Student: How does a small helical binder grip a site where greasy and aromatic side chains lie among charged ones? The target is ATP synthase subunit delta from Planctomycetota.

Target sequence: MIENSLIEGYSLALYEVAVKHGDTGDIEKDLDGIKQLLSSSKEFRDILYHPAITKTDKKGIVDKVLVSQCSSKWVKNLLSVLIDKRRERMLDFLPDVYKGVAGKIRGIVPVIVQTAIPLTEDRLAKLKKNLEKLTKKKVLIETEVNKDIIGGMIVRIENNIIDGSVTNHLKNLKKSLLKTAFA

Starting minibinder: QKKKKFSASELGLYMDKGERYQRFRELLKRLLEAYDSGNEEEIEELMEDFDEFEEEIEEEEEAEQ

Computed backbone of the complex, before any changes:
């Protein structure tokens, strides 16, 4: 909980500076790539997190390793800040925290859809458009096959907050989903 | 190191916490821009201020544990 205040601050600053300059591009992709590299290459992780390696050497290695994987200059600038501050280990958490911060700002609504058989791509696309139309927000749909369902689908908006508008919203979404199923 | 301190002033600090975090983020945004432009003099000036705010936030968070 408490560590999130600094990491959330870094994540929000990264997002805001990229928006200010019209350059939000592939920040999530770049951070996700760094996360994967840290988990898959012990050598890279050991070098980046080694306290005895100079800041200049760390920056040089990062530049060489990330030249093809990191397209956002703001991600590169943030890495340089972290190295200069000796806070490289924040990279263990930053990609996930950034994703959460960016998702909240963009208003992405997570949705789980259960069906007895897999949804076709066409029906999934229609469902996504209908849900986005109703919520006036982007949605992230995760599908599950549940053979115990007798026809139709179950739509679950994953939301841990107590919100009266969510209950009303689900009722309206149910109507819209029935229209999609008949279309 | 996570150590919790209780202080009678923690309620007052809690009201100021949002302002400290906003200034921290503003300094960090300017720092990222300075790195982008390569302005070494501005980087040094901003980094001094940024380090002070970051230390204050860390001390605050340690005291709350």
């Amino acid at each position: 909980m408490i560590e999130n205040s600094l990491i959330e601050g870094y994540s929000l600053a990264l997002y805001e500076v990229a928006v200010k300059h019209g350059d939000t591009g592939d920040i999530e992709k770049d951070l996700d790539g760094i996360k994967q590299l840290l988990s898959s290459s012990k050598e890279f992780r050991d070098i980046l997190y080694h306290p005895a390696i100079t800041k200049t050497d760390k920056k040089g290695i990062v530049d060489k390793v990330l030249v093809s994987q990191c397209s956002s200059k703001w991600v590169k600038n943030l890495l340089s800040v972290l190295i200069d501050k000796r806070r490289e280990r924040m990279l263990d958490f930053l990609p996930d925290v950034y994703k959460g911060v960016a998702g909240k700002i963009r208003g992405i609504v997570p949705v789980i859809v259960q069906t007895a058989i897999p949804l076709t791509e066409d029906r999934l696309a229609k469902l996504k458009k209908n849900l986005e139309k109703l919520t006036k927000k982007k949605v992230l749909i995760e599908t599950e096959v549940n053979k115990d369902i007798i026809g139709g689908m179950i739509v679950r908006i994953e939301n841990n907050i107590i919100d009266g508008s969510v209950t009303n919203h689900l009722k309206n979404l149910k109507k819209s989903l029935l229209k999609t199923a008949f279309a | 190191q996570k150590k919790k301190k209780f202080s009678a002033s923690e309620l007052g600090l809690y009201m100021d916490k949002g302002e400290r975090y906003q200034r921290f983020r503003e300094l960090l945004k300017r720092l990222l821009e300075a790195y982008d432009s390569g302005n070494e003099e501005e980087i040094e000036e901003l980094m001094e201020d940024f380090d002070e705010f970051e230390e204050e936030i860390e001390e605050e968070e340690e005291a709350e544990q």

Tutor: It has to cover nonpolar surface while giving the nearby charges suitable partners. Here, the binder's first helix lies across target A13, W74 and V81, and its second passes target K85 and R87. All structures are modeled, and every verdict on binding is a prediction drawn from those models.

Student: What happens when the binder swaps L to Q at position 28 and D to S at position 36?

Tutor: A large predicted loss, with no reliable pose. L28 ordinarily rests against target Y10 and A13, while D36 forms a salt bridge with target K73. Losing either the nonpolar contact or the charge could be responsible.

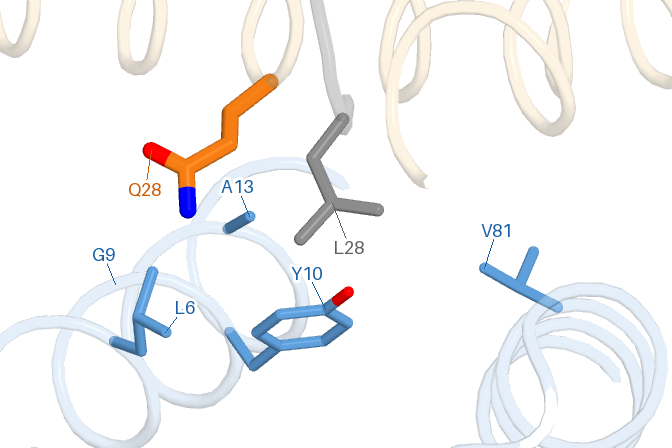
L to Q at position 28 near target Y10 and A13, with the old side chain gray, the new one orange and target residues blue. Throughout, dashed lines are the polar contacts of just the one model drawn; the description keeps to bonds found in a majority of the models.

Student: And F to M at position 24?

Tutor: That is predicted to diminish binding. The F ring touches target L6, G9 and Y10. M keeps the first two but misses Y10, and the pose shifts, suggesting that a flexible chain replaces this flat ring poorly.

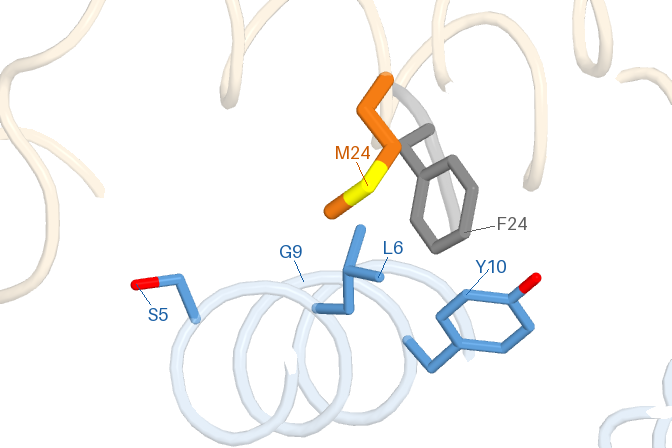
F to M at position 24, beside target L6, G9 and Y10.

Student: What about Y to K at position 35 with E to Q at position 61?

Tutor: The calculation disfavors the pair. K35 trades a hydrogen bond to target D84 for a salt bridge, but brings positive charge near target K59. Q61 loses the hydrogen bond to target S5. Either could contribute.

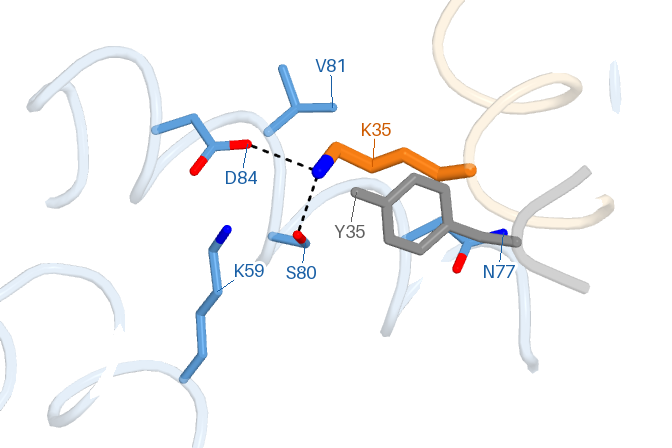
Y to K at position 35, among target K59, S80 and D84.

Student: F to I at position 53, in the second helix?

Tutor: A predicted gain, so this becomes the working design. Neither side chain steadily touches the target. The pose shifts, bringing binder F6 against target P110 and L140, and binder Y14 against target I108. The effect is probably indirect, perhaps through the binder's own packing.

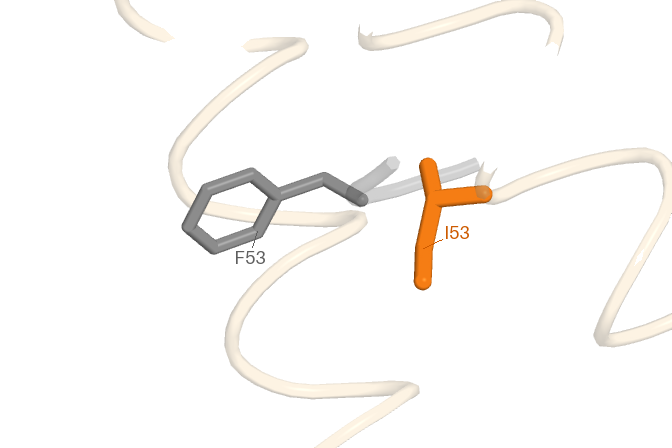
F to I at position 53, with no target residue close enough to show.

Student: M to Y at position 47?

Tutor: It comes out behind in the prediction. M lies against target K85; Y keeps that contact and also touches and hydrogen-bonds to target D84. The added contacts don't explain the loss.

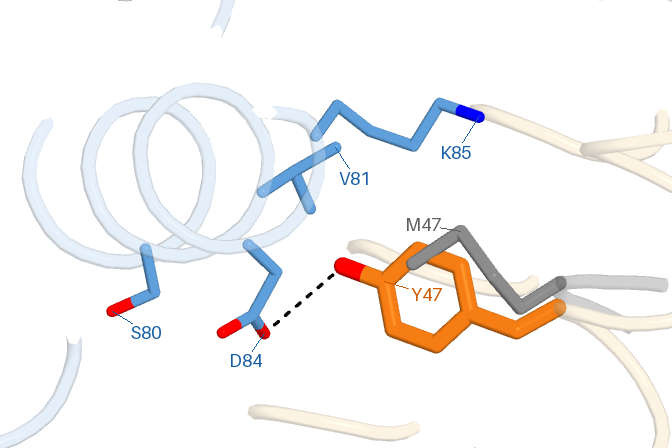
M to Y at position 47, near target D84 and K85.

Student: How about L to R at position 11 and Q to R at position 22?

Tutor: Together they are predicted to boost binding, and both join the working design. L11 only grazed target I105, and neither new R makes steady contact. In the shifted pose, binder Y21 and R25 reach target E3, the latter through a salt bridge, while the recent contacts of binder F6 and Y14 disappear. Added positive charge may suit this acidic neighborhood, but neither swap can take the credit alone.

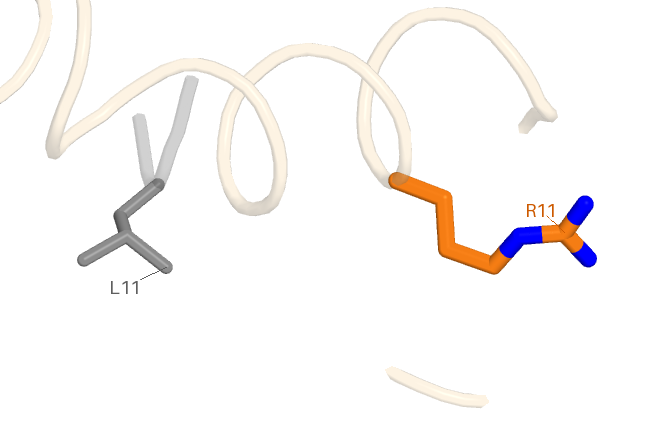
L to R at position 11, with no target residue near enough to draw.

Student: G to Y at position 12 with L to D at position 32?

Tutor: This variant is far less likely to bind, by the model, and finds no dependable pose. G12 has no lasting target contact, whereas L32 nestles against target W74, N77 and L78. Charge in that largely nonpolar patch is a plausible cause, though Y12 may also matter.

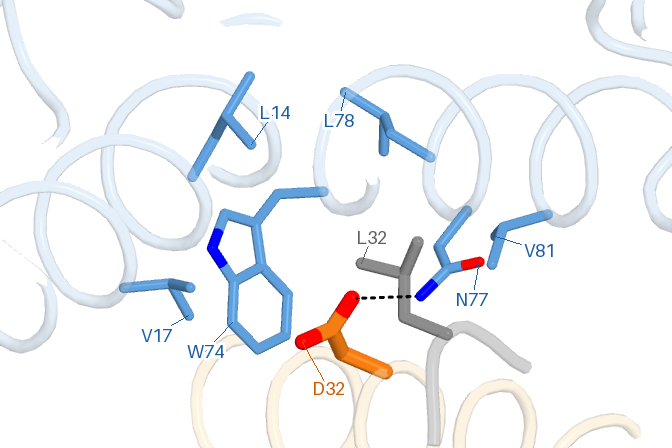
L to D at position 32, near target W74, N77 and L78.

Student: Suppose L to D at position 32 comes with Y to W at position 35?

Tutor: The calculation strongly disfavors it, and the placement is uncertain. Besides losing the leucine, it removes the Y hydroxyl that can hydrogen-bond to target D84. W cannot be judged separately here.

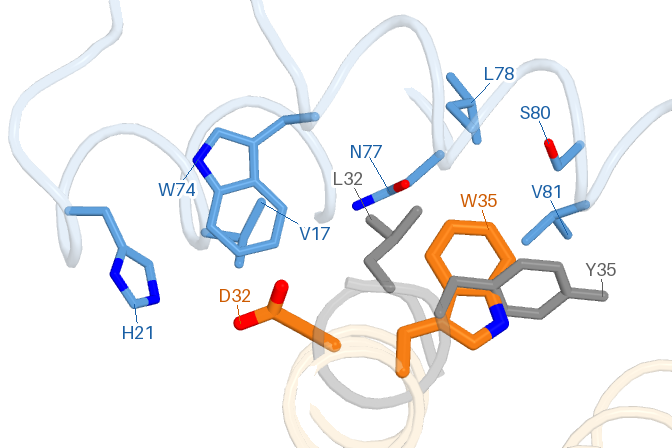
L to D at position 32 and Y to W at position 35, near target W74, S80 and V81.

Student: K to L at position 17 and Y to A at position 21?

Tutor: A predicted loss. Position 17 stays clear of the target either way. Y21 covers target E3 and S5, which A cannot reach, and binder R25 loses its salt bridge to target E3. The missing ring seems the likelier cause.

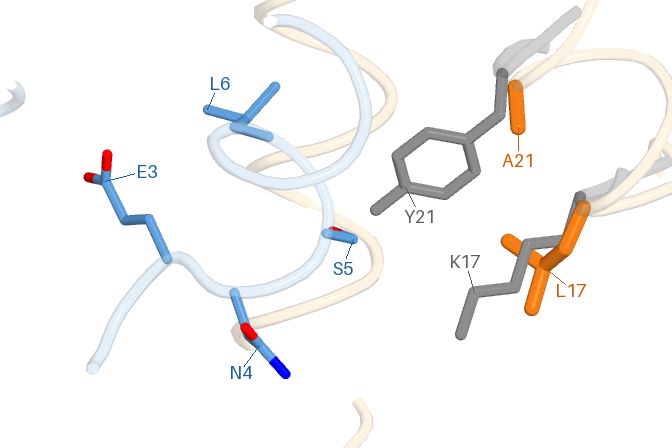
Y to A at position 21 and K to L at position 17, with target E3 and S5.

Student: What does L to D at position 32 do alone?

Tutor: It is predicted to diminish binding sharply, leaving no convincing pose. This swap is therefore enough to account for both paired losses involving it. Presumably a carboxylate beside target W74 and L78 gives up water without finding a compensating partner.

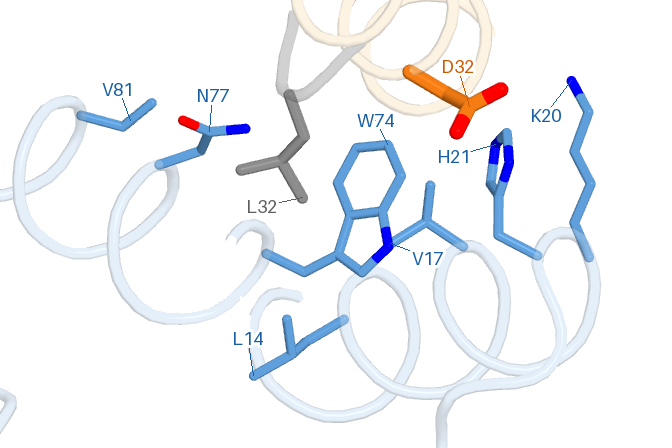
L to D at position 32, near target V17, W74 and V81.

Student: K to T at position 29?

Tutor: The prediction is essentially unchanged, so the working design keeps K. T gives up contact with target A13 and the salt bridge to target E16, touching target V17 instead. That bridge appears dispensable, or offset by the new packing.

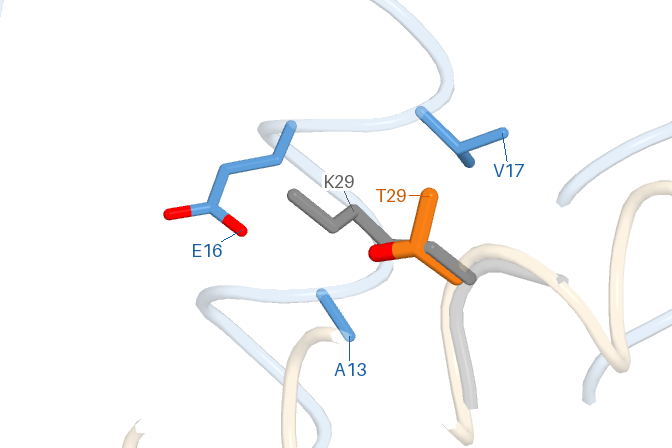
K to T at position 29, beside target A13, E16 and V17.

Student: K to N at position 29 with L to K at position 32?

Tutor: The pair falls far behind in the prediction, without a trustworthy pose. Since position 29 tolerates T, suspicion falls on putting a charge against target W74 and L78, although N is untested alone.

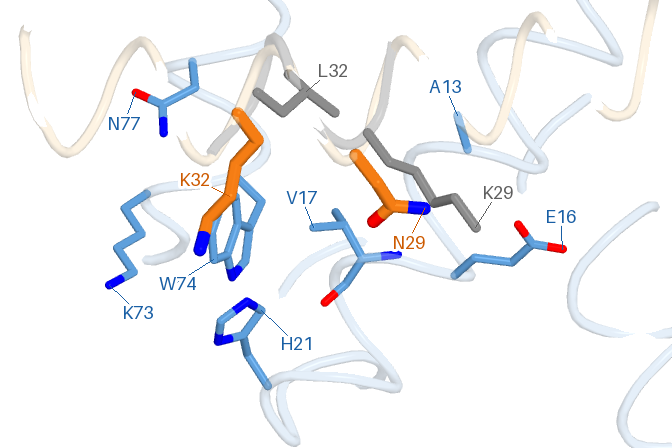
L to K at position 32 and K to N at position 29, near target E16, V17 and W74.

Student: D to E at position 36 and E to D at position 54, keeping both charges?

Tutor: A large predicted loss. E36 retains the salt bridge to target K73 and hydrogen-bonds to target N77, but leaves target W74. The shorter D54 still pairs with target K85 and R87, yet loses contact with target L6 and the hydrogen bond to target Y10. Reach seems to matter as well as charge, at one position or both.

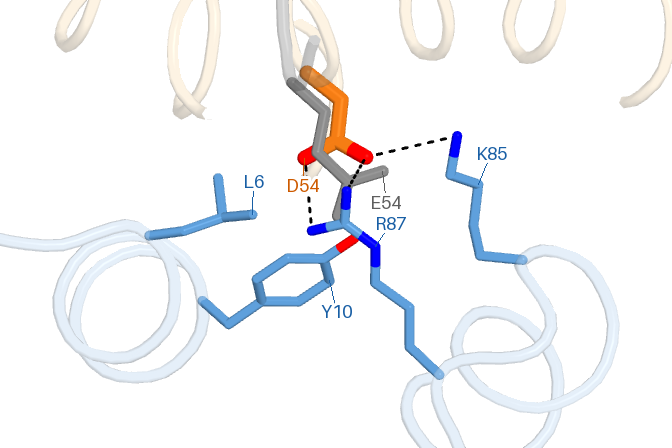
E to D at position 54, among target L6, Y10, K85 and R87.

Student: R to A at position 25 and L to A at position 32?

Tutor: By the model, binding is much less likely, and no clear pose emerges. R25 bridges to target E3 and E16, which A cannot do. A32 remains nonpolar but is probably too small to fill the leucine's place.

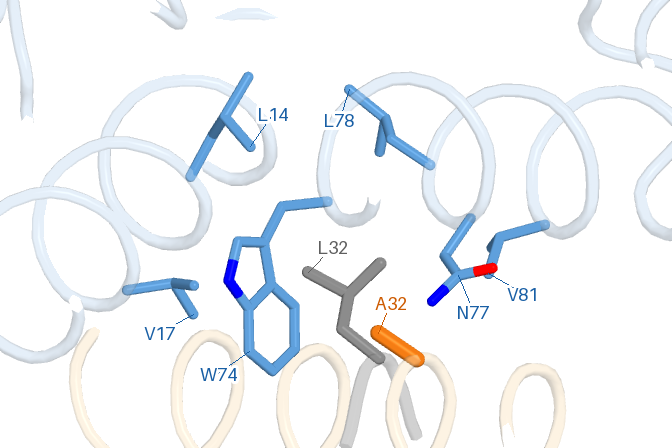
L to A at position 32, near target W74 and L78.

Student: L to K at position 32 with E to W at position 54?

Tutor: These are heavily disfavored by the calculation, with the pose unresolved. One puts charge into the patch around target W74; the other removes the acid serving target K85 and R87. Either could be costly.

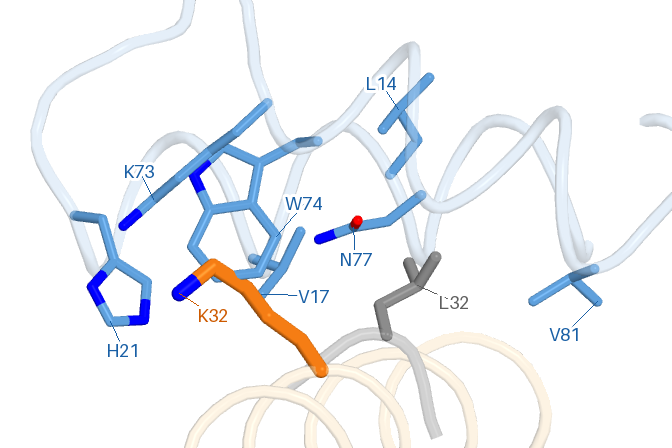
L to K at position 32, near target K73, W74 and N77.

Student: R to A at position 25 with L to P at position 32?

Tutor: The predicted loss is steep, and no pose is credible. R25's salt bridging goes along with L32's packing, and proline, lacking a backbone NH, may also distort the first helix.

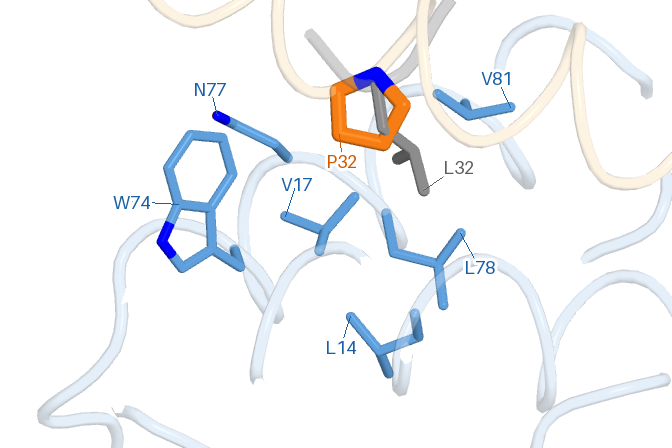
L to P at position 32, near target W74, N77 and L78.

Student: What about M to Y at position 47 in the present working design?

Tutor: It again comes out behind in the prediction. Y adds contact with target D84 to that with target K85, this time without a hydrogen bond. The contacts still offer no explanation.

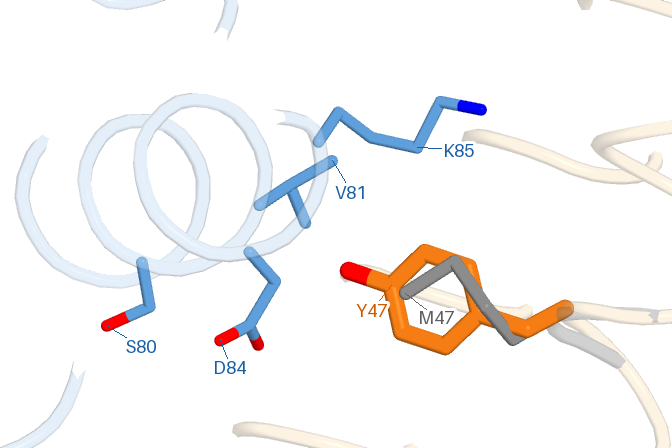
M to Y at position 47, beside target D84 and K85.

Student: E to F at position 33 and E to W at position 54?

Tutor: They are predicted to diminish binding greatly. F33 still touches target W74 but loses target V17, the salt bridge to target K20 and the hydrogen bond to target H21. W54 reaches target M90, but forfeits the bridges to target K85 and R87 and the hydrogen bond to target Y10. Aromatic packing apparently cannot replace these polar partnerships.

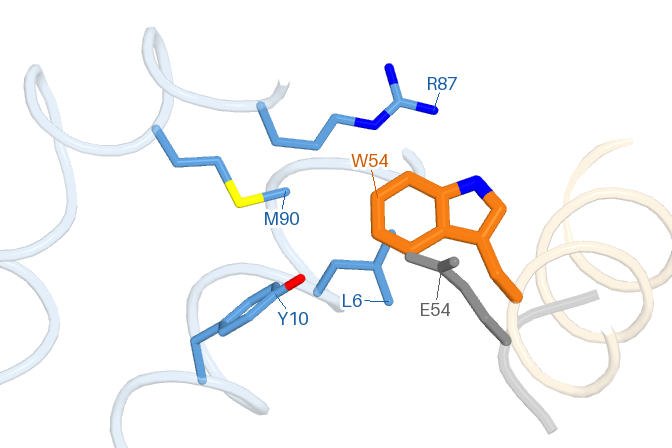
E to W at position 54, among target L6, Y10, R87 and M90.

Student: Which design is best overall?

Tutor: The one carrying F to I at position 53, L to R at position 11 and Q to R at position 22. It comes out far ahead of the start in the prediction, with a confidently modeled interface, although none of those side chains steadily touches the target.

Final sequence: QKKKKFSASERGLYMDKGERYRRFRELLKRLLEAYDSGNEEEIEELMEDFDEIEEEIEEEEEAEQ

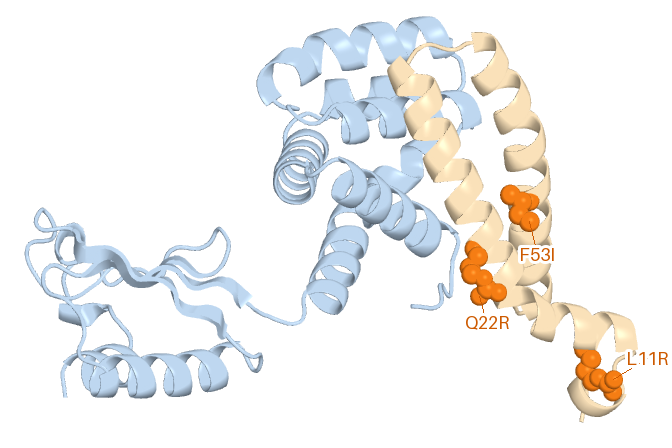
The final complex, with the target pale blue, the binder pale orange and side chains changed from the start as orange spheres.

Student: So what does this target want from a binder?

Tutor: The predictions favor a nonpolar strip on the first helix. The clearest cases are binder L32 against target W74 and L78, and the ring of binder F24 against target Y10. Paired swaps also support keeping binder L28, Y21 and Y35, with less certainty.

Around that strip, they favor complementary charges of the right length, again judging from paired swaps: binder R25 for target E3 and E16, binder E33 for target K20, binder D36 for target K73, and binder E54 for target K85 and R87. Position 29 accepts T as well as K, and position 47 prefers M to Y.

The model argues most firmly against D at position 32, and every variant placing K, A or P there also fares badly. Avoid trading the binder's acids for aromatic bulk, and don't assume that extra contacts mean better predicted binding.